# Mutating a nanobody against a bacterial MoaD/ThiS family protein

The starting design is a 123-residue nanobody modelled against a bacterial MoaD/ThiS family protein. All structures and binding effects described here are computed predictions, with nothing measured.

Target: MKVIVESNLHISTLFEPPMEVELEGDGSLQSLLARLNERCRSIRFLEGGSVGDDVHEIVVNGQDLFSMPQGLDTPLREGDRVKVEVYMDPLGGG

Starting nanobody: QVQLVESGGGLVQAGGSLRLSCTASGRTDSIKVVAWFRQAPGKERDRVSAIRLSPPLTWYHDSVKGRFTISRDNAKNTVYLQMNSLKPEDTAVYYCAAASYRGAGGASEFAYWGQGTQVTVSS

Folding the sequences together gives this model.
Amino acid sequence: MKVIVESNLHISTLFEPPMEVELEGDGSLQSLLARLNERCRSIRFLEGGSVGDDVHEIVVNGQDLFSMPQGLDTPLREGDRVKVEVYMDPLGGG
Amino acid sequence: QVQLVESGGGLVQAGGSLRLSCTASGRTDSIKVVAWFRQAPGKERDRVSAIRLSPPLTWYHDSVKGRFTISRDNAKNTVYLQMNSLKPEDTAVYYCAAASYRGAGGASEFAYWGQGTQVTVSS
């Protein structure tokens, strides 16, 4: 399935939101973050089974992750819009 | 590291009330979200209520809205769950959990857990 990823992060050739991301496995939010780690190794989207330290905010179809009791196990669906915002300084002032 | 200790569980009749406490110690300045989870026998652990410490926000599972209230006392590093109008269906082991990510939602995102306290609601 495919979801649409939005973000404040833009890295030419590696991470160019808004972008379609193909999900494999169980189609969960965790699967998406793992996919983003593979796409862009300089950002820790998922770390040790939880949201990585570089991530400031995750919003799924306009809903903040805090309000989603399944958390990273939340199933995604075809065409879902997932916003992943990163800290302004997580890249060491980059 | 962070240690969490729950208290306040027990046996109560249906319609009664209990107040659970979760006291944190250690490096508590890293905590962004505290949540209460519960697990009944043979069931998965479910999030009952959560509080984000800054900016403040609370969350309640639909099954407890209007009956349960989560609150905090920063001076004591303690989060409370006031449980009113208890039902037999509320019977479970209740766990306090803490996370350093302000958007923590599901159980896997919580790094620190208490030992659990039994709540039993008799009919």

Numbering is sequential along each chain, with no antibody scheme. The nanobody sits over target Phe66, part of a short helix, and surrounds it with Val33 from CDR1 and Ala50, Arg52, Leu57 and Trp59 from CDR2. Framework Arg47 and CDR3 Gly103 hydrogen bond to the Phe66 backbone. Further along CDR3, Tyr101 reaches target Val51 and Ile58, and Glu109 lies against target Gly71 and Leu72.

Each candidate mutates the baseline, meaning the best nanobody so far, and is compared with it.

## The contacts around target Phe66

The R102E and E109Y candidate is evaluated as detrimental to predicted binding. Arg102 only grazes the target, but Glu109 hydrogen bonds to the backbone of target Leu72, and tyrosine may be unable to replace its carboxylate there. The candidate has no reliable placement, so its new contacts are unknown.

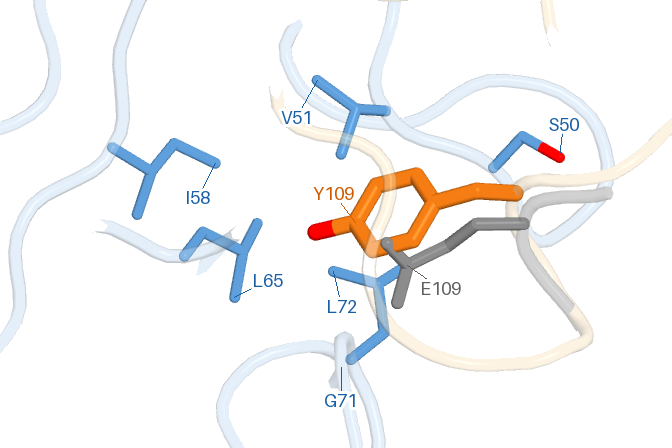
E109Y near target Gly71 and Leu72, with the old side chain gray, the new one orange and target residues blue. These views use one predicted model apiece and draw its polar contacts as dashes; the description keeps to bonds found in a majority of the models.

R52S with Y101D: a worse binder in the model. Arg52 rests on target Phe66, while Tyr101 covers target Val51 and bonds to the Ile58 backbone. No dependable complex emerges, plausibly because two short polar side chains leave these hydrophobic surfaces uncovered.

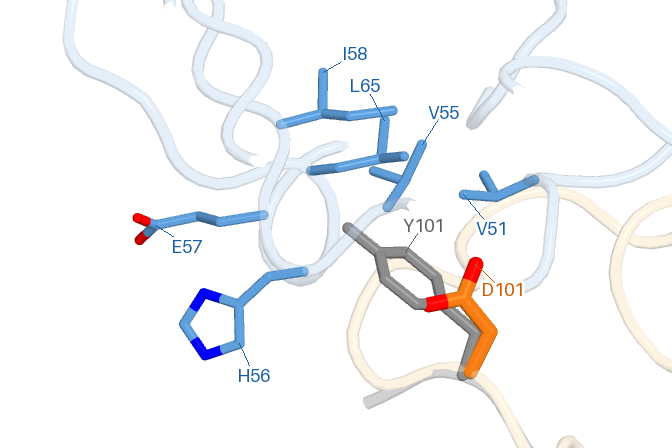
Y101D, overlaid on the earlier pose, near target Val51 and Ile58.

A50Y plus R102Y probably impairs binding. Ala50 already touches target Phe66, so a tyrosine may not fit, and Tyr102 puts another ring where arginine brushes target His56. The pose is too uncertain to show which matters, and the starting design remains the baseline.

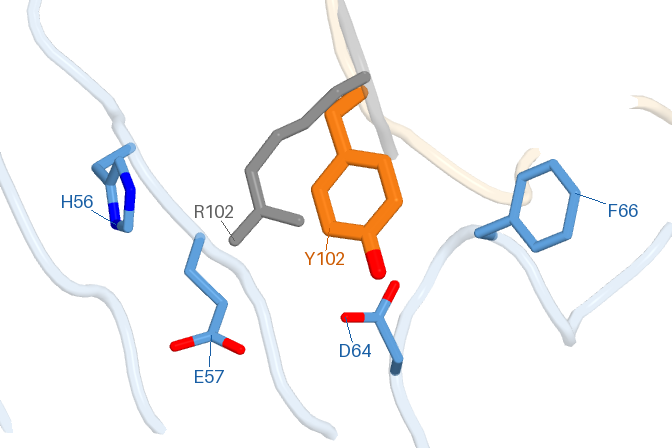
R102Y, overlaid on the earlier pose, near target His56, Glu57 and Phe66.

## Binder positions 57 and 107 and their surroundings

With L57E and A107P in place, the nanobody is predicted to bind far more tightly. In CDR2, Glu57 lies against target Phe66 just as leucine does. In CDR3, Pro107 lightly touches target Pro69, where alanine has no lasting contact. These small differences do not explain so large a gain, though proline may stiffen the loop and glutamate may suit a partly exposed site. Both mutations enter the baseline.

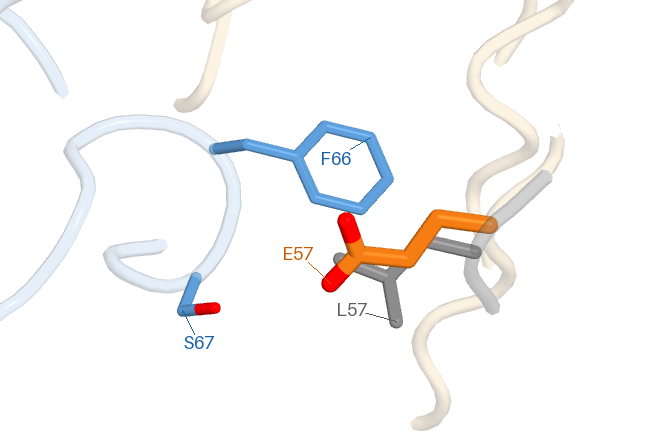
L57E beside target Phe66 and Ser67.

For R102Y, E109D and A111N together, the computed effect on binding is strongly unfavorable. Arg102 now rests against target His56, and Ala111 has no regular partner. Aspartate keeps the charge of Glu109 but is one carbon shorter, so it may fall short of the target Leu72 backbone. Without a credible pose, that stays an inference.

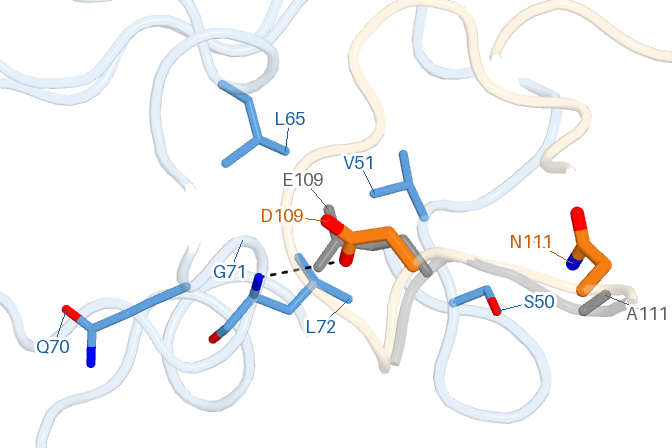
E109D and A111N near target Gln70, Gly71 and Leu72.

The verdict on D29S, L53W and P107A is a drop in predicted binding. Positions 29 and 53 make no consistent target contact before or after, and restoring Ala107 removes the light touch on target Pro69. This fits a useful role for proline without isolating it. The baseline keeps Pro107.

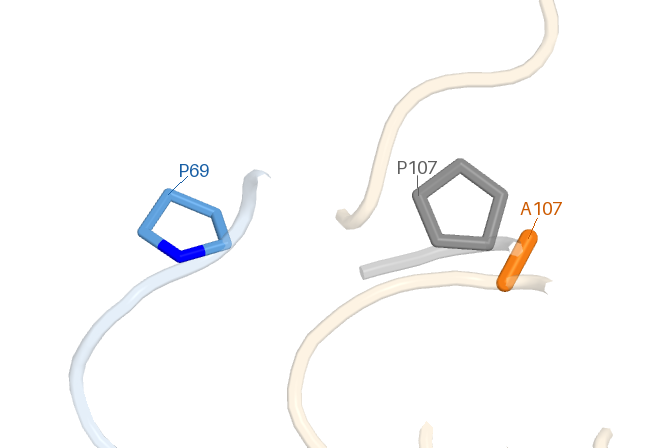
P107A beside target Pro69.

## CDR3 along the target strand and loop

R102H with F110Y: a better binder, by prediction. Like arginine, His102 packs against target His56, but it adds a hydrogen bond to that residue's backbone. Tyr101 also settles against His56, switching its backbone bond there from target Ile58. Position 110 stays off the target, so histidine is the likelier contributor, perhaps because its compact ring holds a polar group near the strand. Both are carried forward, although binder Glu57 now sits near the like charge of target Asp64.

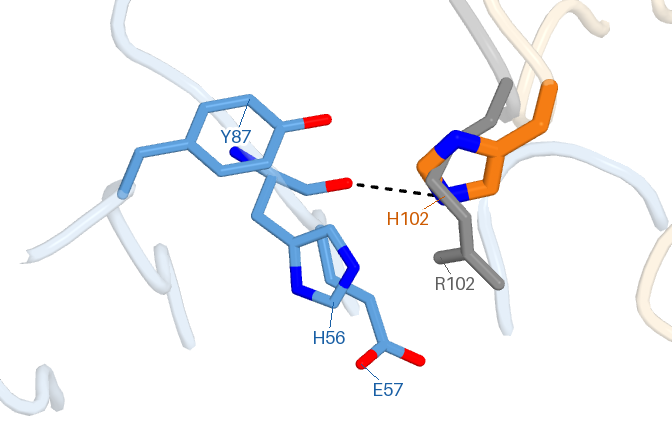
R102H beside target His56 and Glu57.

Combining E57S, H102R and A104S probably weakens binding severely. Serine removes the charge near target Asp64 but offers less surface to Phe66, and Arg102 undoes the histidine that bonds to target His56. Ala104 only skims Phe66. The model cannot place this candidate with confidence, so the causes remain entangled.

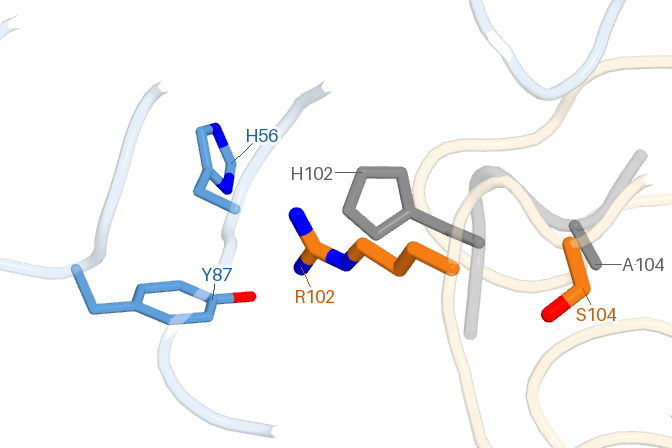
H102R and A104S, with target His56 and Tyr87.

Once G103V and E109D are introduced, the nanobody is expected to bind much more loosely. Gly103 pairs backbone to backbone with target Phe66, an approach that branched valine could obstruct. Asp109 again shortens the side chain reaching target Leu72. No trustworthy pose results, and the baseline stands.

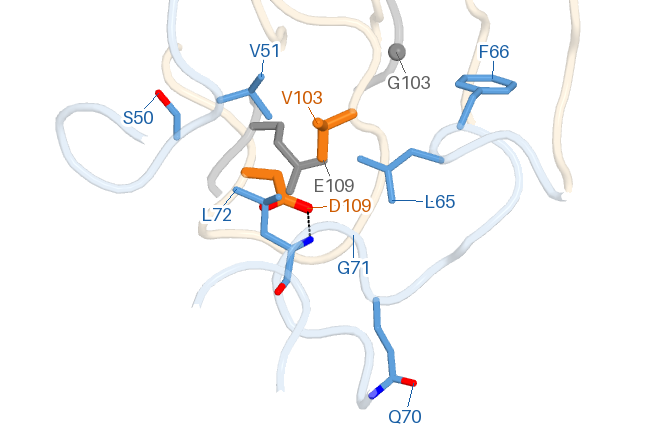
G103V and E109D near target Phe66, Gly71 and Leu72.

## The aromatic side chains of CDR2 and CDR3

The modelled effect of E57F and W59H on binding is very unfavorable. Trp59 spans target Phe66, Ser67 and Pro69 and bonds to the Ser67 backbone, a footprint the smaller histidine is unlikely to match. Phe57 adds bulk next to target Phe66, but the placement is too doubtful to tell whether it fits.

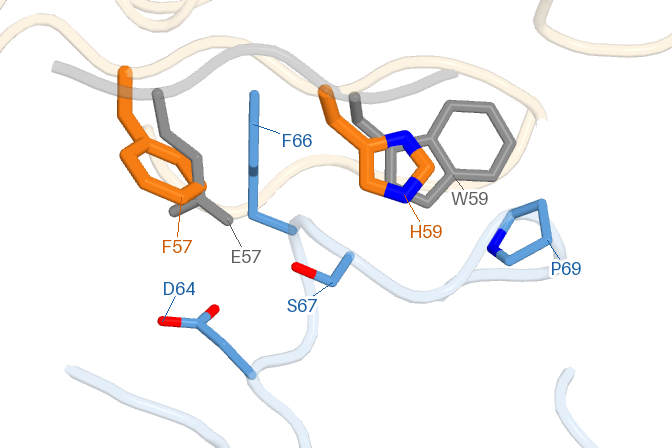
E57F and W59H near target Phe66, Ser67 and Pro69.

W59M with G106L is judged highly detrimental to predicted binding. Methionine is hydrophobic but lacks tryptophan's flat face and hydrogen bond donor. Gly106 skirts the target loop from Met68 to Gly71, where leucine may be crowded. Again, no firm pose is available to check either idea.

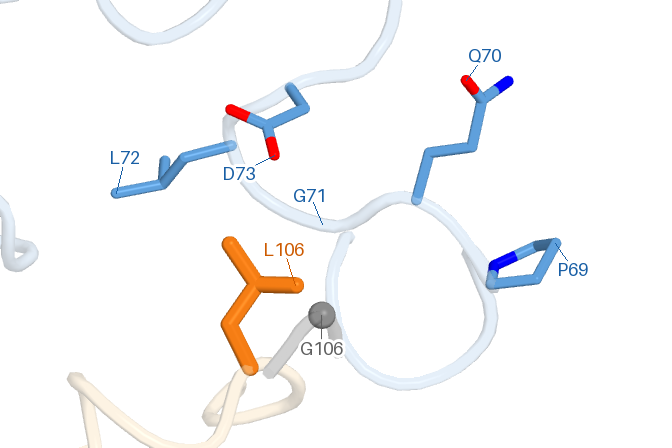
G106L beside target Pro69, Gln70 and Gly71.

R52Y, Y101W and G106L: a much worse binder, as computed. In this baseline Arg52 forms a salt bridge with target Asp64, which tyrosine cannot make. Tryptophan lacks the hydroxyl of Tyr101 and may fit poorly against target Val51 and His56, while Leu106 raises the same question of space. The complex is poorly defined, and the baseline is unchanged.

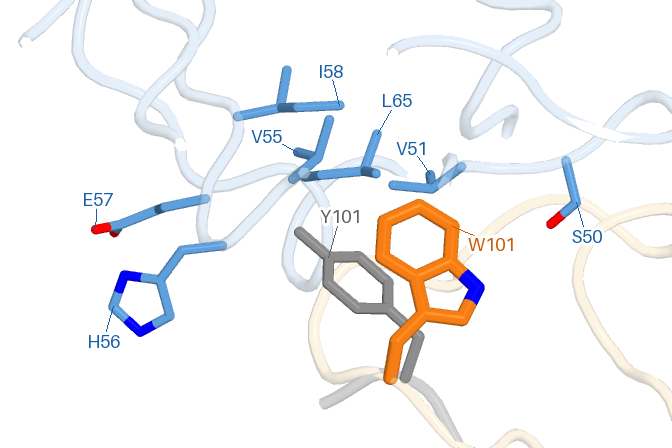
Y101W, overlaid on the earlier pose, near target Val51 and His56.

## The binder loops facing the target helix

V34M, G103S and A111D together probably improve binding. Ser103 keeps glycine's backbone pairing with target Phe66 and adds a side-chain hydrogen bond to the same backbone. Glu109 also gains contact with target Leu65. Positions 34 and 111 stay clear of the target, so the small hydroxyl is the most direct explanation, though it is not tested alone. All three join the baseline.

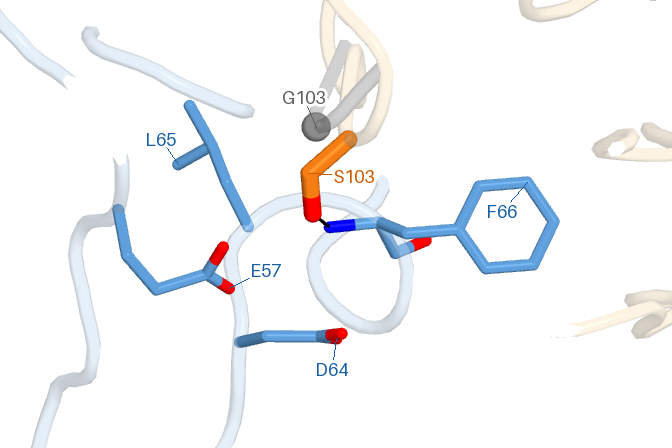
G103S beside target Leu65 and Phe66.

Given I51F and T58S, the nanobody is predicted to bind about as before. Position 51 grazes target Phe66 as either residue, and position 58 loses an equally faint contact. These CDR2 side chains seem peripheral, and neither mutation is kept.

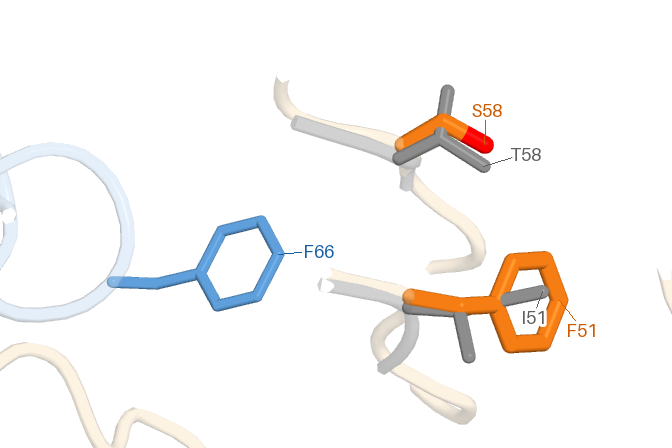
I51F and T58S near target Phe66.

For S103N and G106S, the expected effect on binding is sharply unfavorable. Asn103 keeps the bonds to target Phe66, adds one to the Ile58 backbone and packs against Leu65. Ser106 brushes target Gln70 to Leu72, and binder Glu57 gains a bond to target Ser67. However, Glu109 shifts toward target Val51, losing Leu65, Gly71 and its bond to Leu72. The larger side chains appear to win local contacts while displacing a more valuable anchor.

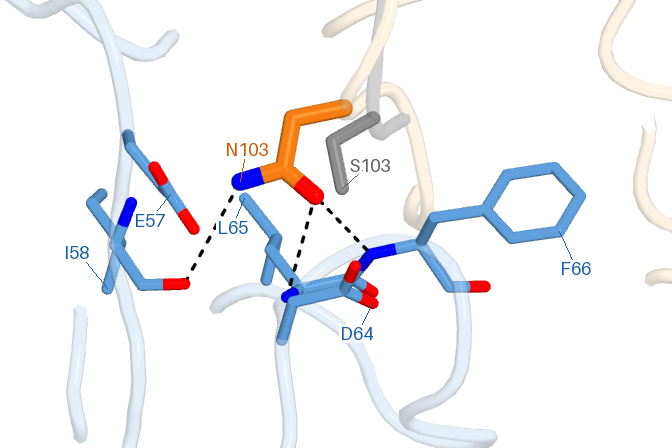
S103N among target Ile58, Leu65 and Phe66.

E57T with H102T is rated very detrimental to modelled binding. Thr57 still touches target Phe66 and removes the like-charge pairing. But where His102 bonds to the target His56 backbone and to target Glu57, Thr102 makes only faint contacts. Tyr101 also loses its bond to target His56, and Ser103 its extra bond to Phe66, suggesting that these CDR3 residues support one another.

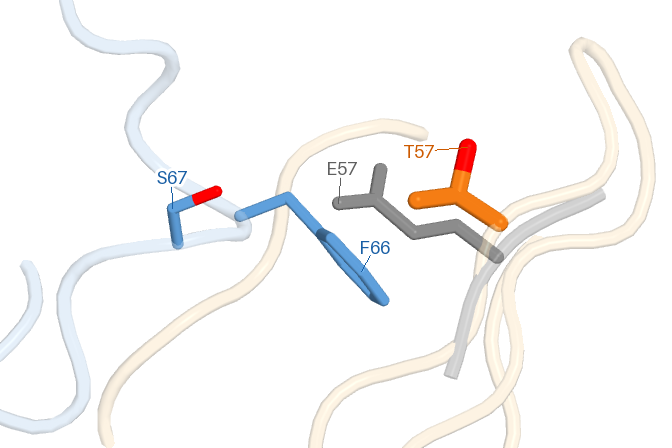
E57T beside target Phe66 and Ser67.

R52D, E57V and G105L: a far worse binder in the prediction. Asp52 replaces the salt-bridge partner of target Asp64 with a like charge, and Val57 shortens a side chain touching target Phe66. Gly105 runs close to target Leu65, Phe66 and Pro69, possibly leaving no room for leucine. No convincing pose is found, so the baseline holds.

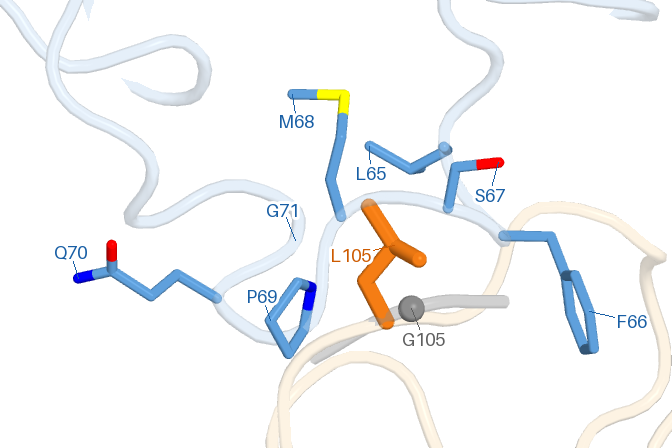
G105L, overlaid on the earlier pose, near target Leu65, Phe66 and Pro69.

## The complete interface

The best design carries V34M, L57E, R102H, G103S, A107P, F110Y and A111D. It is predicted to bind far better than the start, with a confidently modelled interface.

Final nanobody: QVQLVESGGGLVQAGGSLRLSCTASGRTDSIKVMAWFRQAPGKERDRVSAIRLSPPETWYHDSVKGRFTISRDNAKNTVYLQMNSLKPEDTAVYYCAAASYHSAGGPSEYDYWGQGTQVTVSS

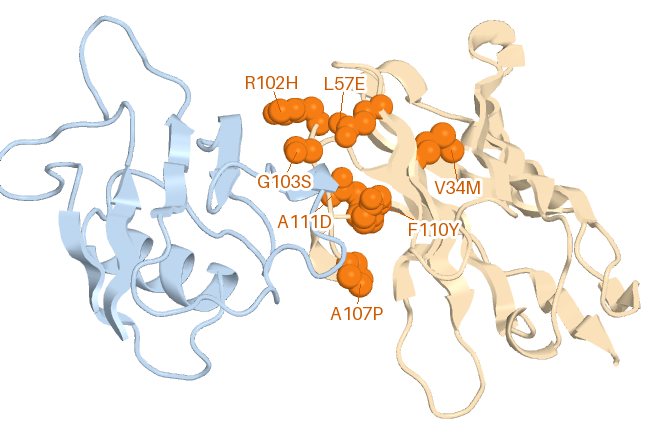
The final complex, with the target pale blue, the nanobody pale orange and mutated side chains as orange spheres.

## What this target wants

Mutations always come in groups here, so preferences at single positions are inferences. The predictions favor enclosing target Phe66 with binder Val33, a small Ala50, a long, positive Arg52 that also pairs with target Asp64, and a broad Trp59 that extends to target Pro69. Framework Arg47 holds the Phe66 backbone. Binder Glu57 and Pro107 together bring the largest predicted gain, and every candidate replacing that glutamate fares much worse, despite its nearness to target Asp64.

In CDR3, the predictions favor polar groups that reach the target's backbone: Tyr101 and His102 at His56, a small Ser103 at Phe66, and a full-length Glu109 at Leu72. They argue against shrinking Trp59, removing the charge at 52, shortening Glu109, going beyond serine in size at 103, or enlarging Gly105 and Gly106. Above all, they disfavor new contacts that come at the cost of these anchors.